Target, the NifQ protein from Rhodospirillales (possibly one domain of it): MTRTRGIYGRLMVARSDLHEPDRHVLASVISLSLAEGGSPLPEALGLDGAVLARLLDAAFPGAFAPGELAAADAGAGDDAIEEPDYRALLLAGRASGVEIEEWLARIVARRSLRPEHLWISLGLRHRQELSDMLHRHFPGVAGRNVRHMRWKKFFYREMCQAEGVYVCKSPVCDVCPDFAHCYGNED

Starting binder, a 63-residue minibinder: MNEIIEIFYYLMQNSPFRKFLKEIFKSLDKESRRIVYKIYIPLRIEVLDIIEEGREGEEEEED

Folding the sequences together gives this model.
Amino acid sequence: MTRTRGIYGRLMVARSDLHEPDRHVLASVISLSLAEGGSPLPEALGLDGAVLARLLDAAFPGAFAPGELAAADAGAGDDAIEEPDYRALLLAGRASGVEIEEWLARIVARRSLRPEHLWISLGLRHRQELSDMLHRHFPGVAGRNVRHMRWKKFFYREMCQAEGVYVCKSPVCDVCPDFAHCYGNED
Amino acid sequence: MNEIIEIFYYLMQNSPFRKFLKEIFKSLDKESRRIVYKIYIPLRIEVLDIIEEGREGEEEEED
Repeated sequence: MTRTRGIYGRLMVARSDLHEPDRHVLASVISLSLAEGGSPLPEALGLDGAVLARLLDAAFPGAFAPGELAAADAGAGDDAIEEPDYRALLLAGRASGVEIEEWLARIVARRSLRPEHLWISLGLRHRQELSDMLHRHFPGVAGRNVRHMRWKKFFYREMCQAEGVYVCKSPVCDVCPDFAHCYGNED
Repeated sequence: MNEIIEIFYYLMQNSPFRKFLKEIFKSLDKESRRIVYKIYIPLRIEVLDIIEEGREGEEEEED
């Protein structure tokens, strides 16, 4: 399946005022999700049809006809148990309070339900593109990943700490050589 | 690769399955929901570690 060849190119030809690296992230995850098949695009991204239409118009105006990629009344699909907390974690650390942060929080939470590394599930070329996006839009949470933990694992660990549950990387904290590593937020 | 983990992730891509899990979760009393959630999140972390162990020798990527 040639997930990035035609769709990605068609999206990116349409120019807009949206920041180019953000357009790249959105085009990447859209093209990957369409190439996967199996779920309608709104469900694959966690965005209902109306929100997806606004995203497409802002980032890729005129690339596709209205309704071509998804029905306007399409649903975002049901949340997994953790998705509301995942989105809340991201948005609590958001940079500016703009709508793209809402889109990305939903997309990141939904795509994290896949088994692959998060940057792969977003259709990106490497981890650095994900890191740049997260620091750009969610610096208040991304800035806490000072040890460069894998992003999906980092976010699940952050959700665990917010609930007052600490998960030690070592089997037993009593044998952990770094006490702060087991009980600290910043390890 | 753990077959049960692969099946779990396959089902997590299915909106009706997520709805089913959510409805079961919401049917629990408040205290049971808290307990289940405090098991679920750390379990998801452990599953990621198992997947990474199964990928030993693959390209090093930080997620």

The site includes an acidic stretch of the target from D78 to D85, the segment from R110 to H117, and a helix carrying K153, Y156 and C160, with its flanking loops. The binder's first two helices face the first two regions, while its third runs along the target helix and also reaches the acidic stretch. All structures and effects on binding here are computed, and none has been tested by experiment.

Each design is made from, and compared with, the best so far, called the working design. Mutations are always in the binder.

## Design 1: I41L

Q: Is I41L predicted to strengthen or weaken binding?

A: It is predicted to strengthen it. In the binder's third helix, I41 lies against the target's Y156 and C160. Leucine keeps both and adds M159, while binder P42 picks up target V165. Branching farther from the backbone probably lets leucine fit this hydrophobic patch better. I41L enters the working design.

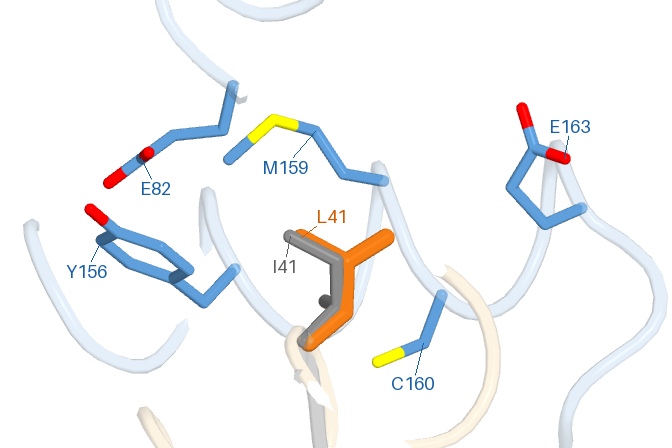
I41L near target Y156, M159 and C160, with the old side chain gray, the new one orange and target residues blue. Each close-up shows one of several predicted models, with close polar atoms joined by dashes; the text counts only contacts that most of the models share.

## Design 2: Y40D+E52S

Q: Is Y40D+E52S bad news for binding?

A: Yes, the prediction is much worse. Binder Y40 hydrogen-bonds to target E82, and binder E52 forms a salt bridge with target R150. The variant cannot be placed reliably, so its contacts are unknown. Aspartate may repel E82 and serine cannot supply a salt bridge, but neither mutation can be blamed individually. Both are dropped.

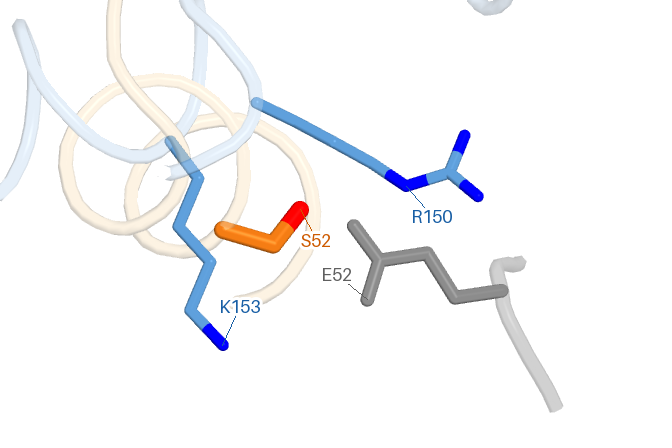
E52S near target R150 and K153.

## Design 3: R44Y

Q: Consider R44Y. Does it raise, lower or preserve binding?

A: It lowers predicted binding sharply. Binder R44 pairs with the charge of target E82, and both touches and hydrogen-bonds to Y156. With tyrosine, no dependable binding arrangement emerges. A broad, rigid ring may not fit here, though no contacts are available to show it. R44 stays.

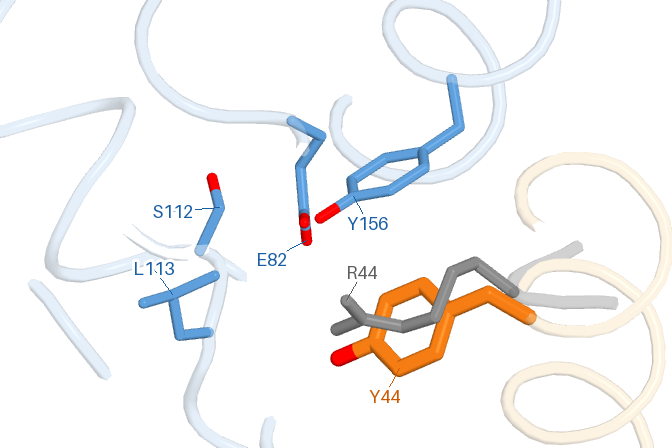
R44Y near target E82, L113 and Y156.

## Design 4: R18Y+I45M

Q: Does binding get worse or better with R18Y+I45M?

A: Much worse, the prediction says. R18, in the binder's second helix, hydrogen-bonds to the backbone of target D78 and lies along D78 to A80. Tyrosine shifts to A80 and I81, bonding to the I81 backbone, and binder S15 and K19 also lose contacts with D78. M45 keeps the partners of I45. The loosened hold on D78 is the likelier cause, although the mutations are not separated. Neither is kept.

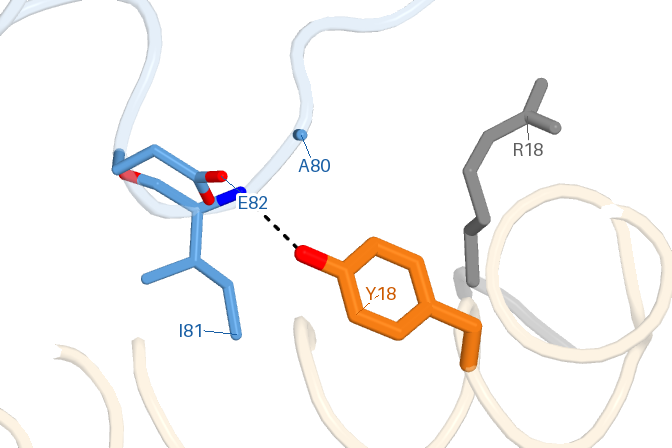
R18Y near target A80, I81 and E82.

## Design 5: S15K

Q: Could S15K weaken the interaction?

A: Yes, it likely weakens it greatly. Binder S15 hydrogen-bonds to target D78, including its backbone. Lysine might seem a natural partner for aspartate, yet it finds no stable contact, and binder Y9 loses target L113, R114 and P115. A short hydroxyl side chain seems to matter more here than opposite charge. S15 stays.

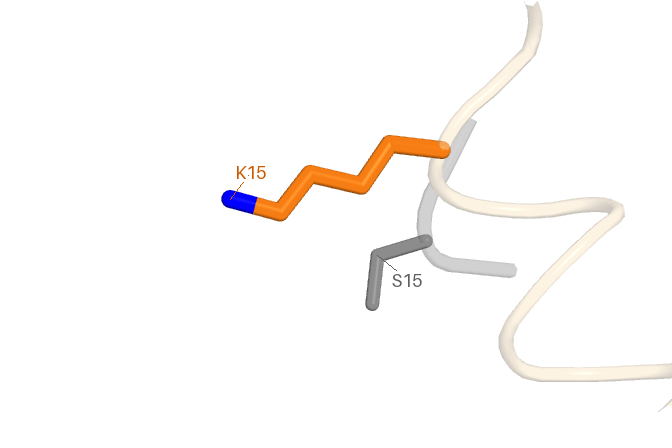
S15K, with no target residue close enough to be drawn.

## Design 6: Q13E+I45L

Q: Should I expect Q13E+I45L to boost binding?

A: No, expect a decline. Q13, in the binder's first helix, hydrogen-bonds to the backbone of target L113. Glutamate still touches R114 but loses that bond, plausibly because it lacks glutamine's amide donor. L45 retains target K153, Y156, R157 and V167. This points toward Q13E without isolating it. Both are dropped.

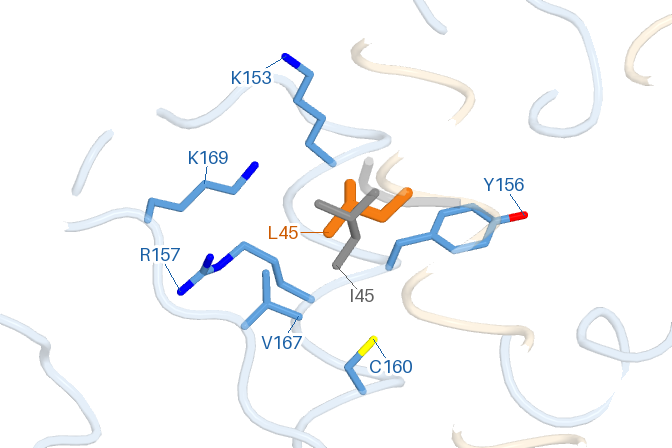
I45L near target K153, Y156, R157 and V167.

## Design 7: R18I

Q: Is R18I predicted to strengthen or weaken binding?

A: It is predicted to weaken it greatly. Isoleucine gives up arginine's contacts along target D78 to A80 and only grazes I81. Binder S15, K19 and K22 all lose interactions with D78. Arginine's reach and hydrogen bonding appear to secure this loop, outweighing its closeness to the target's positive R110. R18 stays.

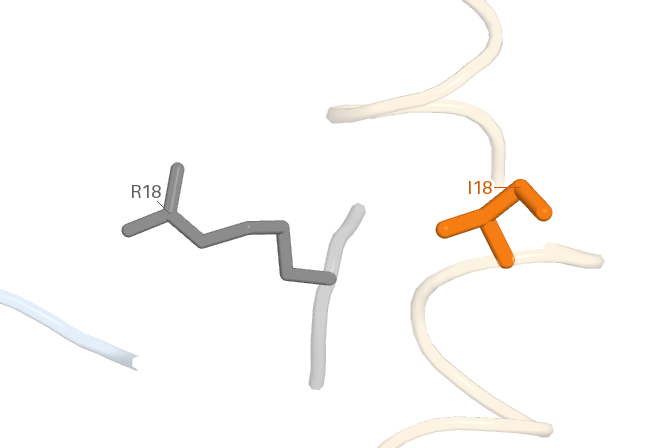
R18I, with no target residue close enough to be drawn.

## Design 8: S15W

Q: Would S15W be bad news for binding?

A: Yes, very bad news in the prediction. Tryptophan touches target D78 and hydrogen-bonds to E43, but serine's bonds to D78 vanish, and binder R18 no longer rests against that residue. As with lysine, a large side chain seems unable to reproduce serine's close polar fit. The mutation is dropped.

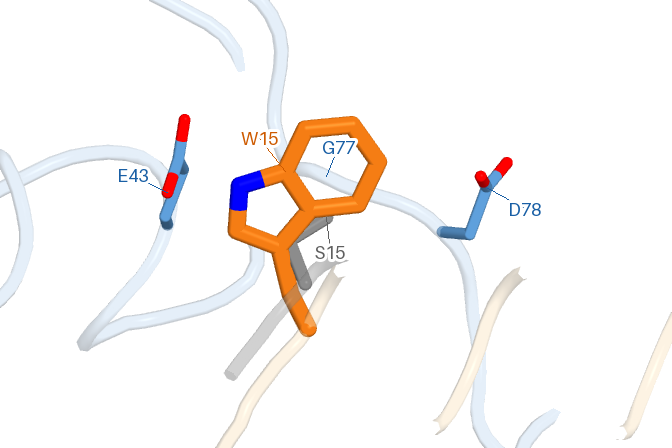
S15W near target E43, G77 and D78.

## Design 9: K38Q

Q: Consider K38Q. Does it raise, lower or preserve binding?

A: It raises predicted binding. K38, in the binder's third helix, simply leans on target V165. Glutamine keeps that contact and adds a hydrogen bond to the E163 backbone. A neutral amide, able to donate and accept hydrogen bonds, probably suits this loop's exposed backbone. K38Q joins I41L in the working design.

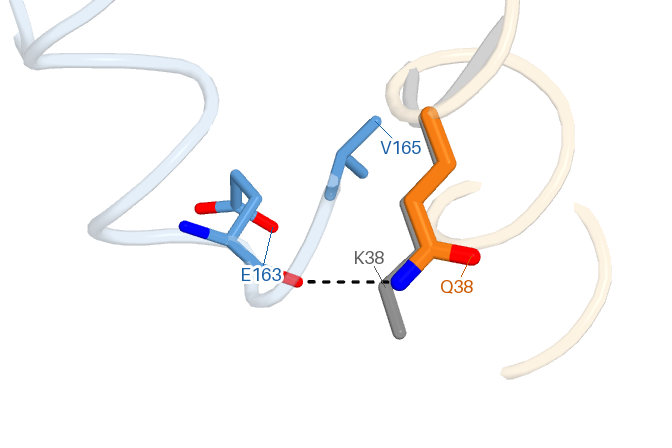
K38Q near target E163 and V165.

## Design 10: Q13H

Q: Can you tell me whether binding gets worse or better with Q13H?

A: Far worse, most likely. Histidine touches target L113 but loses glutamine's bond to its backbone. Binder S15 and R18 also trade contacts with target D78 for E43. The stiffer ring may nudge this part of the binder out of position. Q13 stays.

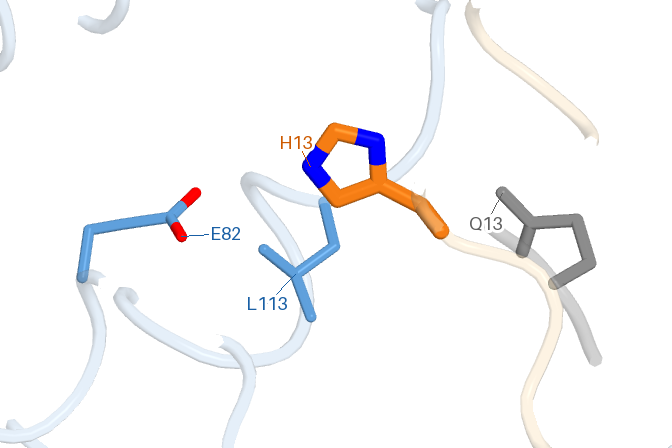
Q13H near target E82 and L113.

## Design 11: P42L+R44I

Q: Could P42L+R44I weaken the interaction?

A: Unlikely; it should strengthen it. Binder L42 keeps proline's contact with target C160 but loses V167. I44 still lies against target Y156, without arginine's hydrogen bond or its salt bridge to E82. Binder R55 gains contact with target H117.

These contacts do not readily explain the gain. Replacing proline may steady the third helix, and isoleucine may fit where tyrosine seemingly could not, but neither mutation is tested alone. The salt bridge appears dispensable in this combination. Both enter the working design.

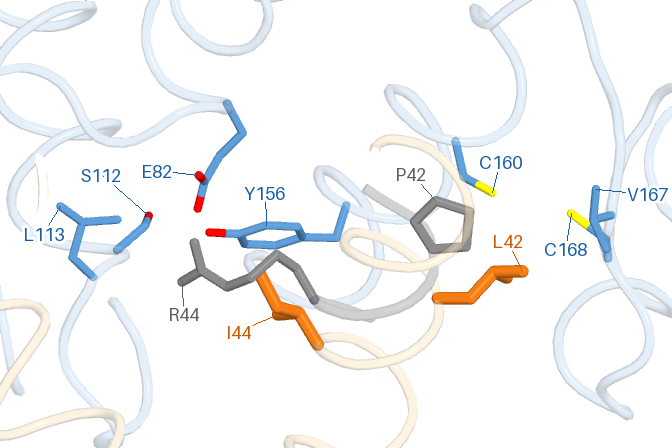
P42L+R44I near target E82, Y156, C160 and V167.

## Design 12: Q13H

Q: With positions 42 and 44 changed, should I expect Q13H to boost binding?

A: No, expect a steep decline. Histidine now hydrogen-bonds to target E82, but the bond to the L113 backbone is again missing, as are binder S15's bonds to target D78. Seeing this in both backgrounds suggests that Q13 helps position its neighbor. Q13 is retained.

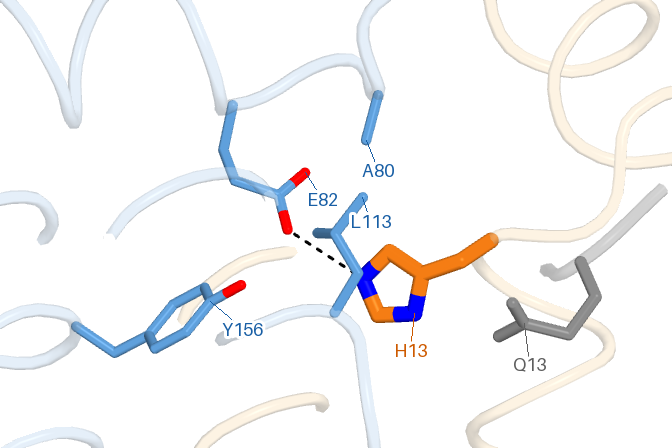
Q13H near target A80, E82, L113 and Y156.

## Design 13: E62Y

Q: Is E62Y predicted to strengthen or weaken binding?

A: Neither; predicted binding stays about the same. Position 62 sits near the binder's C-terminus, where neither glutamate nor tyrosine makes lasting contact with the target, which probably explains the indifference. The mutation is not kept.

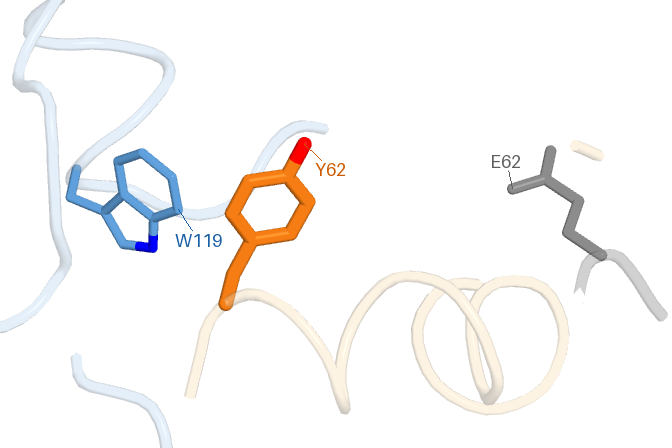
E62Y near target W119.

## Design 14: K22R

Q: May I ask whether K22R is bad news for binding?

A: No, it is predicted to be neither good nor bad. K22, in the binder's second helix, forms a salt bridge with target D78. Arginine instead lies along D79, A80 and I81, perhaps making up for the lost bridge. K22 stays.

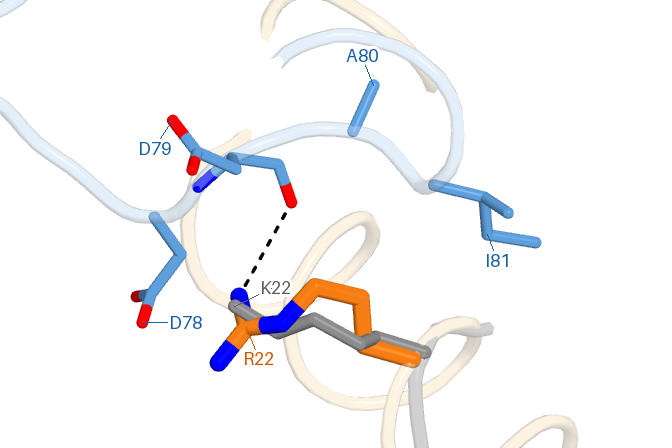
K22R near target D78, D79, A80 and I81.

## Design 15: Y37K+E62Y

Q: Consider Y37K+E62Y. Does it raise, lower or preserve binding?

A: It roughly preserves predicted binding. Binder Y37 covers target I81, E82, D85 and E163, hydrogen-bonding to D85. Lysine covers less but forms salt bridges with D85 and E163. Binder Y40 picks up target I81, and Y62 touches target H148. Gains and losses seem to balance, and neither mutation is kept.

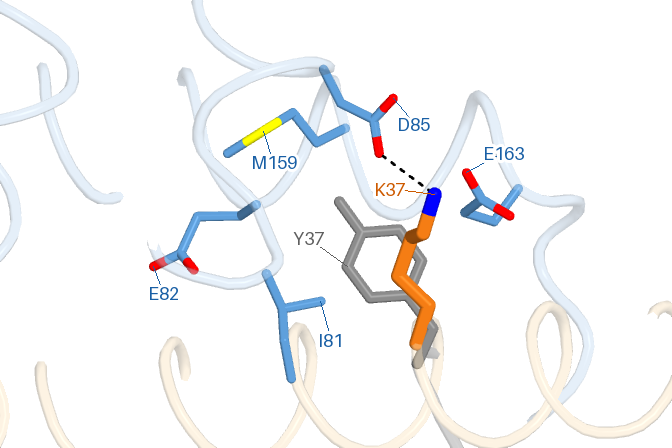
Y37K near target I81, D85 and E163.

## Design 16: Y37K

Q: Does binding get worse or better with Y37K alone?

A: Most likely neither. Lysine forms the same bridges to target D85 and E163, suggesting that charge pairing can stand in for the ring's packing and that E62Y added little. The working design is unchanged.

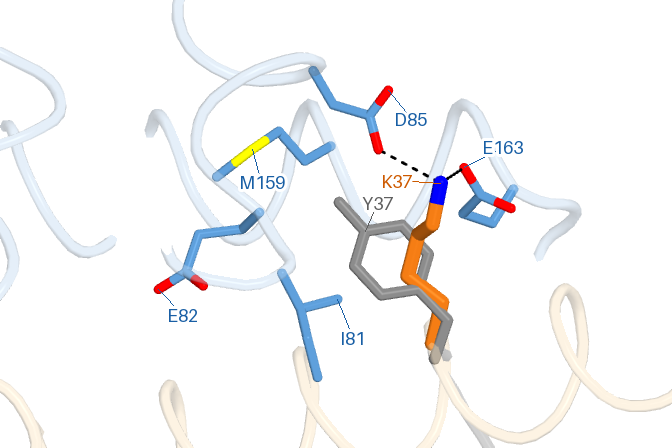
Y37K near target E82, D85, M159 and E163.

## Design 17: R55E+E62Y

Q: Could R55E+E62Y weaken the interaction?

A: Unlikely; it should stay similar. Binder R55 hydrogen-bonds to target H117 and the P115 backbone, and touches E116. Glutamate keeps only the bond to H117, while Y62 has no stable partner. Binder E52 switches its salt bridge from target R150 to K153. This end of the interface seems able to rearrange at little cost. Neither mutation is kept.

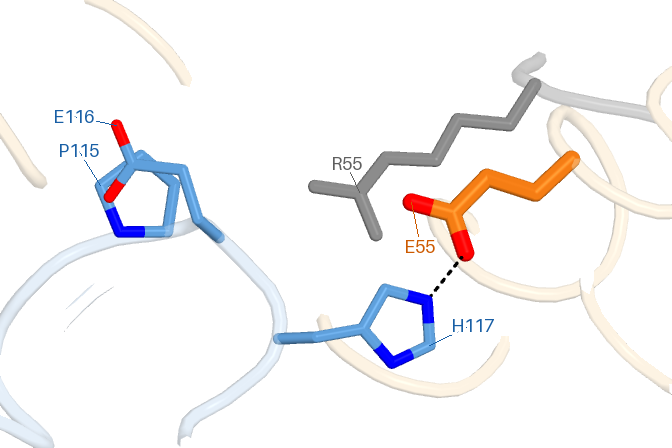
R55E near target P115, E116 and H117.

## What the predictions favor

The best overall is design 11, carrying K38Q+I41L+P42L+R44I. It is predicted to bind far better than the starting binder, with a confidently modeled interface.

Its sequence: MNEIIEIFYYLMQNSPFRKFLKEIFKSLDKESRRIVYQIYLLLIIEVLDIIEEGREGEEEEED

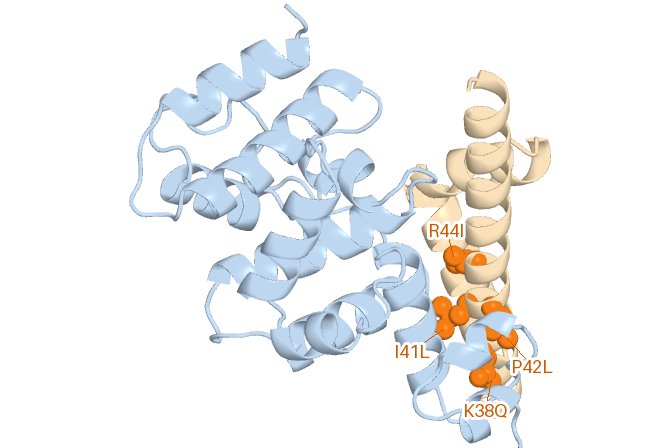
The whole final complex, with the target pale blue, the binder pale orange and side chains that differ from the start as orange spheres.

Against the target's D78 loop and L113, the predictions favor precise hydrogen bonding: an amide at binder position 13, a small hydroxyl at 15 and arginine at 18. Every replacement tried at these positions comes with poorer predicted binding, even when it adds contacts elsewhere.

Along the target helix, they favor aliphatic side chains: L41, L42, I44 and I45 around target Y156 and C160, with L42 and I44 supported only as a pair. A neutral amide suits binder position 38, which in the final model bonds to the backbone of target V167 rather than E163. Binder Y40 and E52 are worth retaining, since changing them together is very costly in the model.

Binder positions 22, 37, 55 and 62 tolerate the substitutions tried, without predicted gain. The predictions argue against large side chains at 15, tyrosine at 44, and mutations that pull S15 and R18 away from the target's D78.